Substitutions in a minibinder against lactaldehyde reductase

The target is lactaldehyde reductase (propanediol oxidoreductase) from Enterobacterales.

Target sequence: MALGQYVAGMGFSNVGLGLVHGMAHPLGAFYNTPHGVANAILLPHVMRYNADFTGEKYRDIARVMGVKVEGMSLEEARNAAVEAVFALNRDVGIPPHLRDVGVRKEDIPALAQAALDDVCTGGNPREATLEDIVELYHTGLVNALM

Starting binder sequence: SSKIRRIIEKAVRFVLFLLDFIVDAADEEEVEELLDAYFARLDKLLGDKDDPEVREAKREFKKARRYVRKRRSR

Modelled complex:
Amino acid sequence: MALGQYVAGMGFSNVGLGLVHGMAHPLGAFYNTPHGVANAILLPHVMRYNADFTGEKYRDIARVMGVKVEGMSLEEARNAAVEAVFALNRDVGIPPHLRDVGVRKEDIPALAQAALDDVCTGGNPREATLEDIVELYHTGLVNALM
Amino acid sequence: SSKIRRIIEKAVRFVLFLLDFIVDAADEEEVEELLDAYFARLDKLLGDKDDPEVREAKREFKKARRYVRKRRSR
Repeated sequence: MALGQYVAGMGFSNVGLGLVHGMAHPLGAFYNTPHGVANAILLPHVMRYNADFTGEKYRDIARVMGVKVEGMSLEEARNAAVEAVFALNRDVGIPPHLRDVGVRKEDIPALAQAALDDVCTGGNPREATLEDIVELYHTGLVNALM
Repeated sequence: SSKIRRIIEKAVRFVLFLLDFIVDAADEEEVEELLDAYFARLDKLLGDKDDPEVREAKREFKKARRYVRKRRSR
């Protein structure tokens, strides 16, 4: 079998939209949050979580979003991509924090377990643990002020 | 204005680029929902202005949305 043709390339072909979906879906059930808004809020946090597992893909994301990425280190390009998505959210008026759509920190354990159990979560390029998902929800709750 | 046009172009370029990395139909739905969320917010900011630049921006967004839907139907 040509293992190099299949390894990680399948999981690294996306920015972690499966994990974004898994985390966004229970917000609809708990708070009636529109799915696309939840996706937009969570996306840059999940991208940051996945950054080291994406090869050079984030350099291309940053480039299409208007960043001059030539000469950047891989880490710089990855940070630029994540910051460009945060900036896009601000520019279009997406609420910056999960608390802005009603998420309460006391619900995070239940939200994280639901996200972990979601079938789409397994497609994430980085294996997400319950603890990682809990931390992602905590970060999303308050972190747009950073 | 040209600022709003640049924001829409950025959103469209980002979402269309994400399509290059999609591996299943569930991801395509997430991309479409993301695009729709961006549009709903921008449409609210643009309001009912009868402005050629606003009309052009809305046309570009609708074109991107049709493209995403075509990809999903395959």

All structures and binding effects described here come from computation, and none has been measured.

The first trial, K10E/L42V, alters binder Lys10, which lies against target Met65, and binder Leu42, which touches target Val92. Against the starting design, the variant loses heavily on predicted affinity. No reliable bound structure emerges. Charge reversal near the target's Asp91 or reduced coverage of Val92 could be responsible.

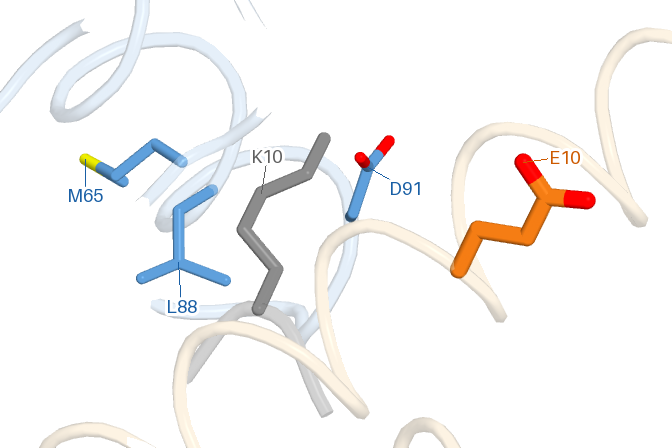
K10E laid onto the earlier pose near target Met65, Leu88 and Asp91, with the old side chain gray, the new one orange and target residues blue. Only one of the repeated predictions is pictured each time, with dashes for its possible hydrogen bonds; the text follows the consensus of the predictions, so the two can differ.

F14A/D27E changes binder Phe14, nestled among target Leu43, Ile61, Met65 and Val85, and binder Asp27, beside target Leu17. Under these substitutions, the interface is predicted to become much weaker. The binder cannot be placed with confidence. Alanine probably leaves the ring's hydrophobic pocket unfilled, although its effect is not isolated.

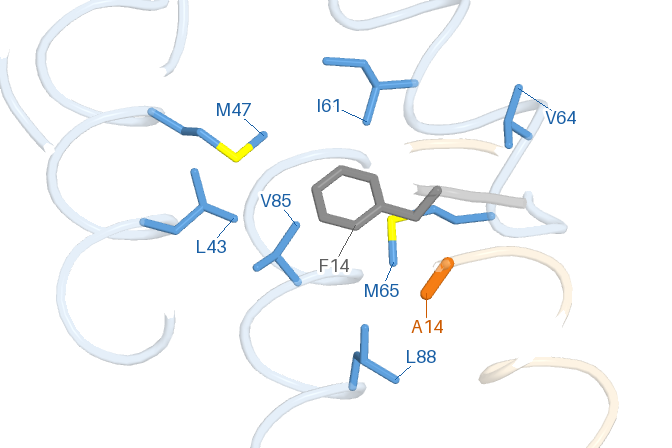
F14A amid target Leu43, Ile61, Met65 and Val85.

E60T replaces Glu60 in the binder's third helix, which has no consistent contact with the target. The variant is predicted to bind better and becomes the running best. Thr60 also stays clear of the target, and binder Arg41 loses its contact with target Val92. The contacts do not explain the gain.

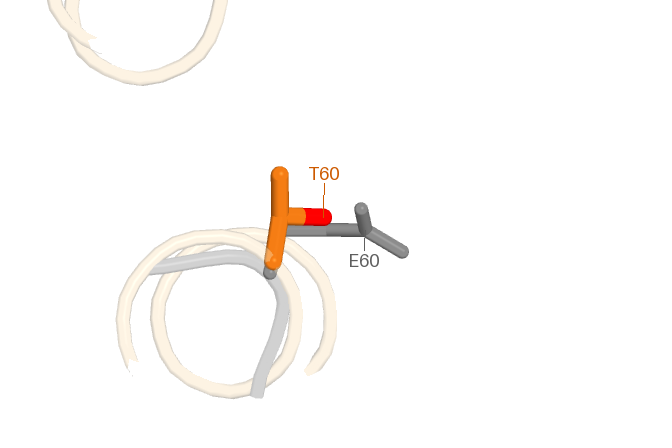
E60T, with no target residue close enough to draw.

I7R/A37E alters binder Ile7, next to target Asp91, and binder Ala37, against target Gly36 and Val37. With this pair, predicted binding suffers severely. Both new residues keep the same neighbors, but hydrogen bonds from binder Arg13 and Glu30 to target Val64 and His35, respectively, disappear, despite a new one from binder Tyr38 to target Asn89. A long, charged glutamate may fit poorly where alanine sat close to the target helix.

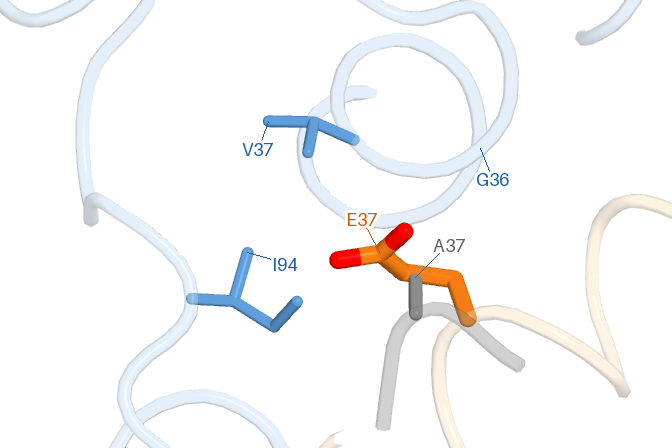
A37E beside target Gly36, Val37 and Ile94.

I7H/F14S changes binder Ile7, at target Asp91, and Phe14, in the pocket around target Ile61 and Met65. Carrying these substitutions, the modelled complex appears far less stable than the running best. No dependable binding mode is found. Serine is small and polar, so an empty pocket is again a plausible cause, though His7 may contribute.

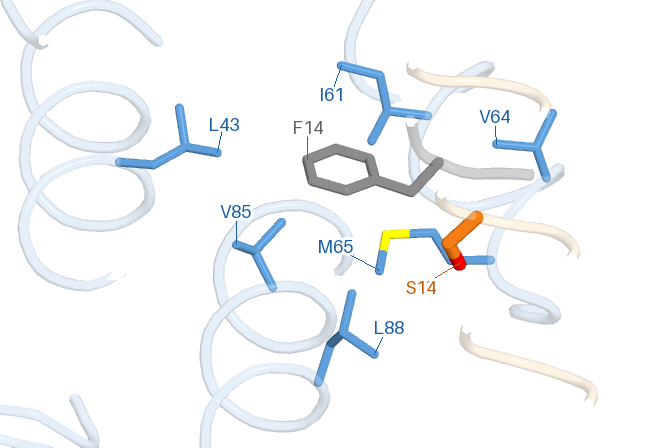
F14S laid onto the earlier pose among target Leu43, Ile61, Met65 and Val85.

F17I/D27L/E30D/E33D alters binder Phe17, on target Asp60, Ile61 and Val64, and three acidic residues in the binder's second helix. Of these, Asp27 touches target Leu17, Glu30 hydrogen-bonds to target His21, His35 and Asn39, and Glu33 rests on His35. With the binder so modified, predicted affinity rises, and all four substitutions are carried forward. Ile17 keeps the same partners, Leu27 covers target Leu17, Gly18 and His21, Asp30 retains the histidine bonds, and Asp33 only grazes the surface. Binder Leu42 gains a backbone hydrogen bond with target Val92. Replacing a charge with leucine beside a nonpolar patch may help, but no substitution can be credited alone.

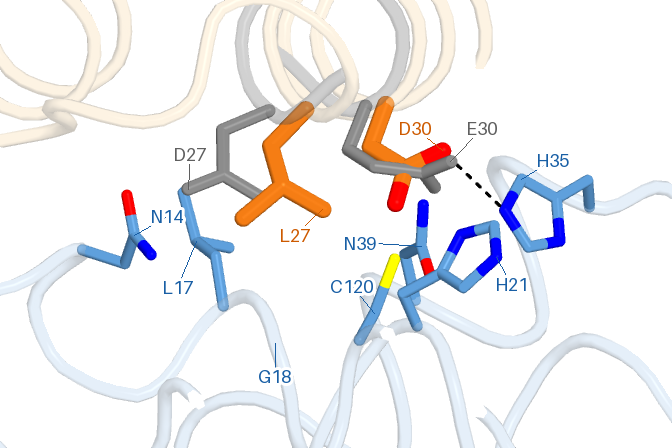
E30D and D27L near target Leu17, Gly18, His21, His35 and Asn39.

K10W/R41I changes binder Lys10, on target Met65, and binder Arg41, which lies along target Gly93, Ile94 and Pro95 and hydrogen-bonds to the Gly93 backbone. Against the running best, the variant loses on predicted affinity. Trp10 makes only glancing contact. Ile41 touches target Val92, Gly93 and Ile94 but neither reaches Pro95 nor forms the bond, and binder Leu42 loses its backbone bond. This target loop may prefer a long hydrogen-bond donor.

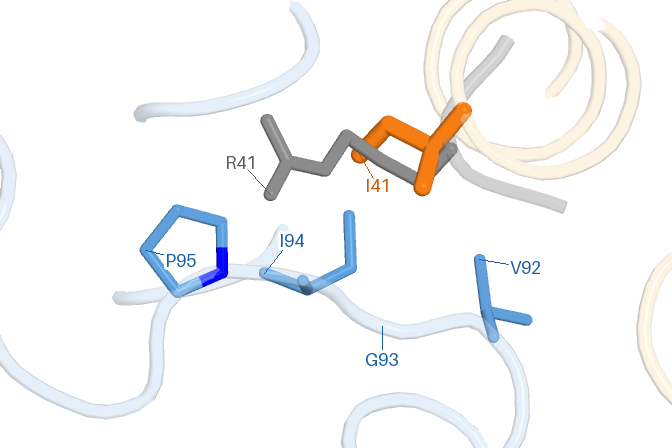
R41I against target Val92, Gly93, Ile94 and Pro95.

L34S/Y38F alters binder Leu34, on target Asn39 and Ala40, and binder Tyr38, on target Leu88, Val92 and Ile94. Under this pair, the interface is expected to become much weaker. The complex has no trustworthy predicted arrangement. Serine removes nonpolar bulk from the middle of the binder's second helix and phenylalanine removes a hydroxyl, and either could matter.

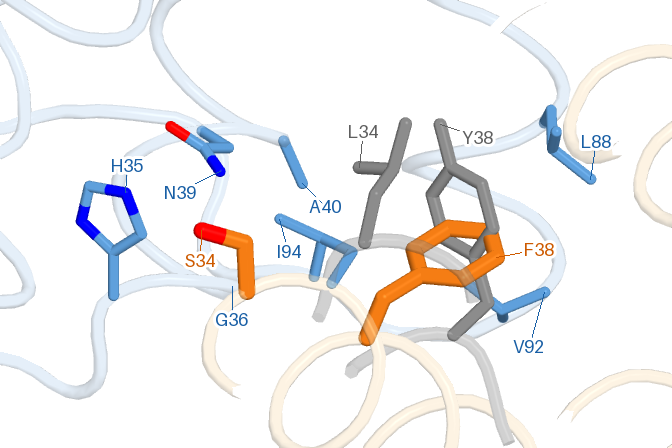
Y38F and L34S laid onto the earlier pose near target Asn39, Ala40, Leu88, Val92 and Ile94.

I17K/I22V/D30Y/L45N changes binder Ile17, on target Asp60, Ile61 and Val64; Ile22, on target Leu17; Asp30, bonded to target His21 and His35; and Leu45, on target Val92. The variant brings no clear gain or loss in predicted binding, and the running best stays. Lys17 keeps the same partners, while Val22 and Asn45 scarcely reach the target. Tyr30 trades the histidine bonds for packing against target Leu17, Val20 and Asn39, and binder Arg41 and Leu42 lose their hydrogen bonds. The new packing may offset these losses.

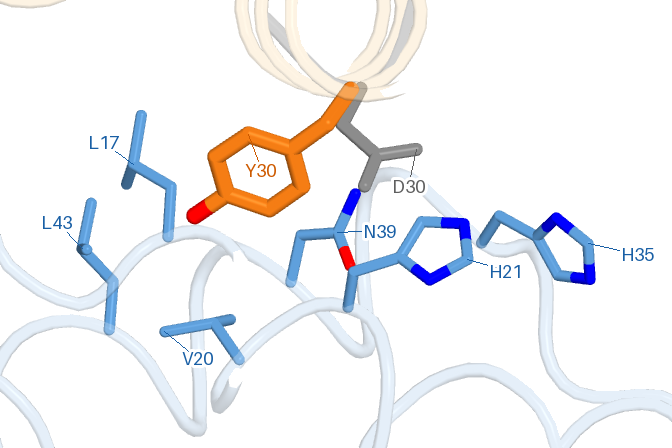
D30Y among target Leu17, Val20, His21, His35 and Asn39.

L34Q/R41F replaces binder Leu34, on target Asn39 and Ala40, and binder Arg41, along target Gly93 to Pro95. Here predicted binding suffers greatly. The binder shifts, leaving Gln34 brushing target Phe12 and Phe41 brushing target Val37. A polar group at a nonpolar contact and a ring in place of a flexible donor may together undermine the original placement.

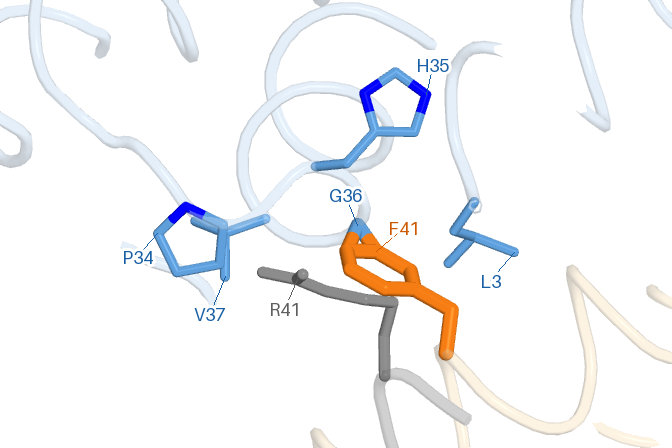
R41F near target His35, Gly36 and Val37, with the old binder laid onto the new pose.

L27I/L45V alters binder Leu27, over target Leu17, Gly18 and His21, and binder Leu45, on target Val92. Carrying these substitutions, the modelled complex appears less stable than the running best. Ile27 touches only Leu17, Val45 has no persistent contact, and binder Leu42 loses its backbone bond. Both replacements branch closer to the backbone than leucine, which probably limits their reach.

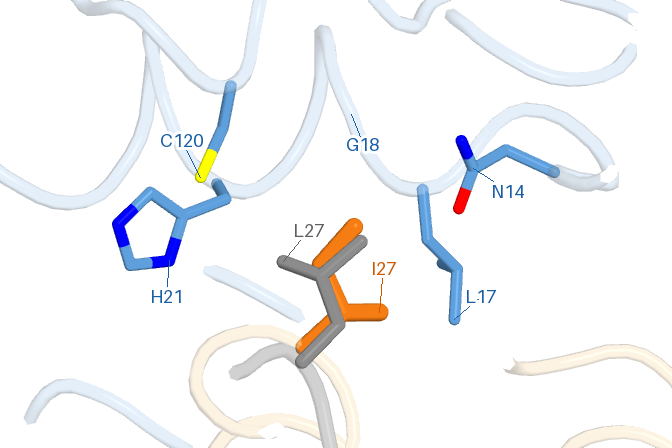
L27I near target Leu17, Gly18 and His21.

I7A/Y38F changes binder Ile7, at target Asp91, and binder Tyr38, against target Leu88, Val92 and Ile94. With the binder modified this way, predicted affinity falls sharply. The binder moves, so that Ala7 skims target Asp60 and Phe38 loses regular contact. Both variants containing Y38F fare badly, hinting that the hydroxyl matters, but it shows no hydrogen bond to the target in the running best and its removal is never tested alone.

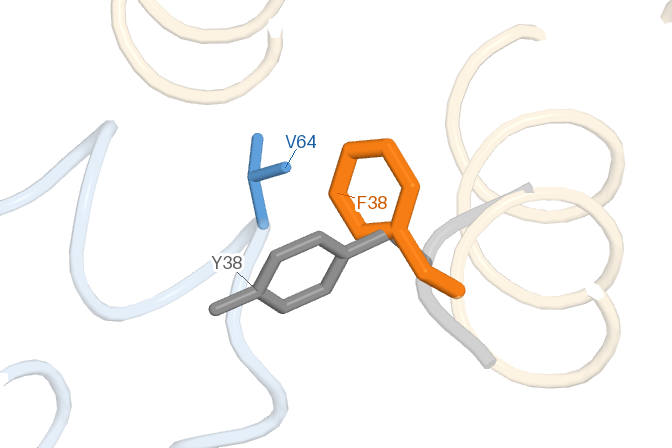
Y38F near target Val64, with the old binder laid onto the new pose.

F21N/V23E alters binder Phe21, which ends the first helix against target Val15, Lys57 and Ile61, and binder Val23, a loop residue that just reaches target Ser13 and Asn14. Against the running best, the variant wins on predicted affinity, and both substitutions are retained. Asn21 hydrogen-bonds to Lys57 and makes a backbone-to-backbone bond with Val15. Glu23 lies along target Asn14, Gly16 and Leu17 and bonds to the backbone of target Leu17 and Gly18. Backbone amides at the start of a helix suit a carboxylate, so polar pairing likely explains the joint gain.

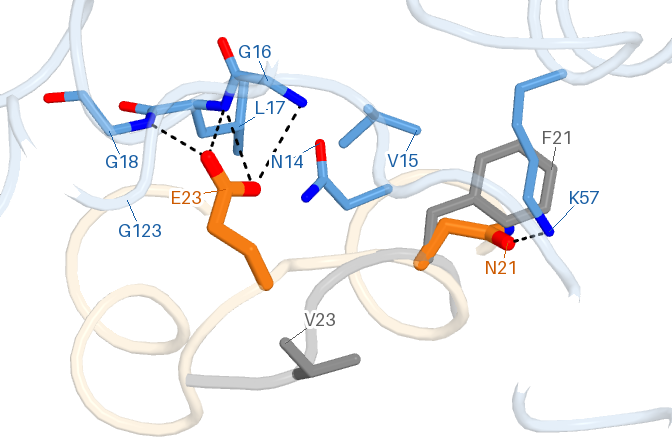
F21N and V23E near target Asn14, Val15, Gly16, Leu17, Gly18 and Lys57.

Y38M/R41V changes binder Tyr38, on target Leu88, Val92 and Ile94, and binder Arg41, bonded to target Gly93. Under these substitutions, the interface is predicted to become weaker. Met38 keeps Leu88 and Val92 but misses Ile94. Val41, like isoleucine earlier, gives up the Gly93 bond and the target Pro95 contact, and binder Leu42 again loses its backbone bond. A looser hold on this loop is the likely cost.

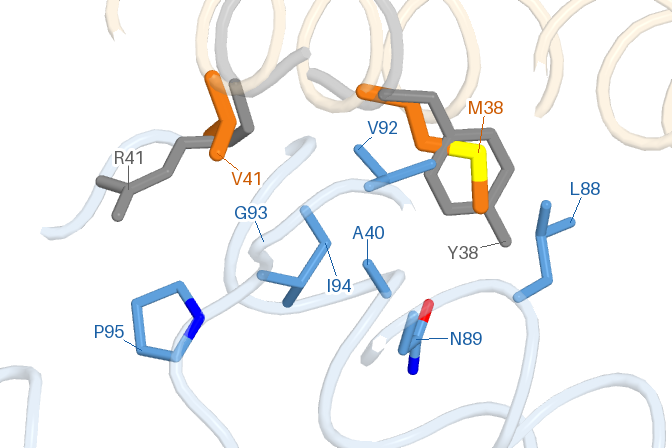
Y38M and R41V against target Leu88, Val92, Gly93, Ile94 and Pro95.

E23D/L34M alters binder Glu23, bonded to the backbone of target Leu17 and Gly18, and binder Leu34, on target Asn39 and Ala40. The variant shows about the same predicted binding and is not adopted. Asp23 leaves that site for target Tyr6, and binder Asn21 loses its bond with target Val15. Met34 keeps leucine's partners and adds target Leu43, which may compensate.

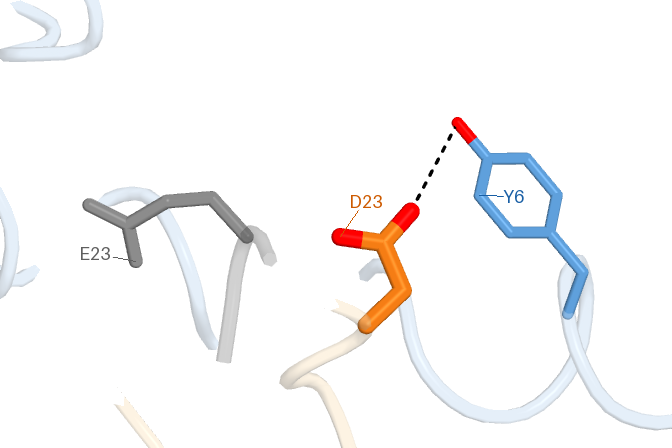
E23D near target Tyr6, with the old binder laid onto the new pose.

K10H/F14H/L18Y/L34P changes binder Lys10, on target Met65; Phe14, in the hydrophobic pocket; Leu18, on target Val15; and Leu34, on target Asn39 and Ala40. For this combination, predicted binding suffers badly. No convincing complex is obtained. Histidine brings polarity into the pocket and proline tends to break a helix, but the individual effects cannot be separated.

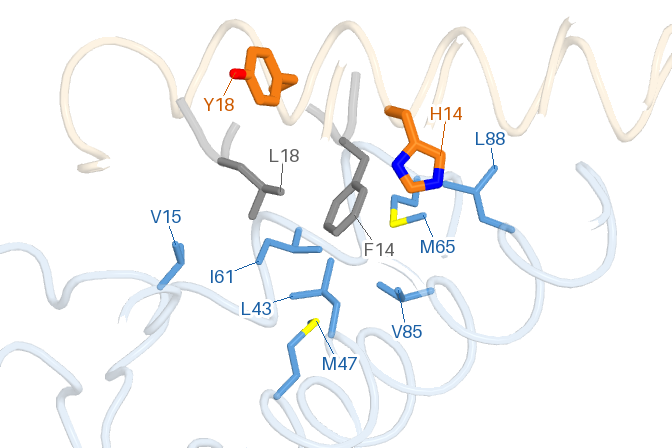
F14H and L18Y laid onto the earlier pose near target Val15, Leu43, Ile61, Met65 and Val85.

The best design overall carries F17I/F21N/V23E/D27L/E30D/E33D/E60T. It is predicted to bind far better than the starting design, with a confidently modelled interface.

Final binder sequence: SSKIRRIIEKAVRFVLILLDNIEDAALEEDVEDLLDAYFARLDKLLGDKDDPEVREAKRTFKKARRYVRKRRSR

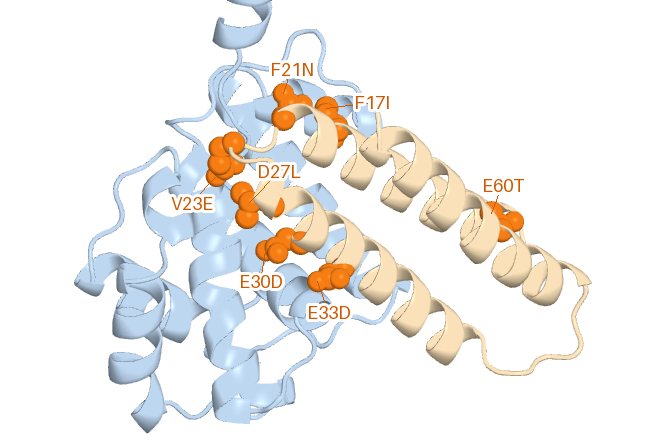
The final complex, with the target pale blue, the binder pale orange and side chains that differ from the start as orange spheres.

The predictions favor a hydrophobic core with polar attachments at its edges, although most positions were changed only in combination. The core uses binder Phe14 in the pocket of target Leu43, Ile61, Met65 and Val85, binder Tyr38 on target Leu88, Val92 and Ile94, and leucine or methionine at binder position 34. Leucine suits binder position 27, over target Leu17 and His21.

At the edges, the predictions favor binder Asn21 and Glu23 for target Lys57 and the backbone from Val15 to Gly18, and binder Arg41 for the target's Gly93 loop. Binder Asp30 pairs with target His21 and His35, though it and Ile17 appear replaceable. They favor keeping binder Ile7, Lys10, Ala37 and Leu42, whose replacements occur only in weaker variants. Changes to avoid, on this computed evidence, are small or polar residues at binder position 14, polar residues or proline at 34, loss of the tyrosine at 38, and nonpolar residues at 41.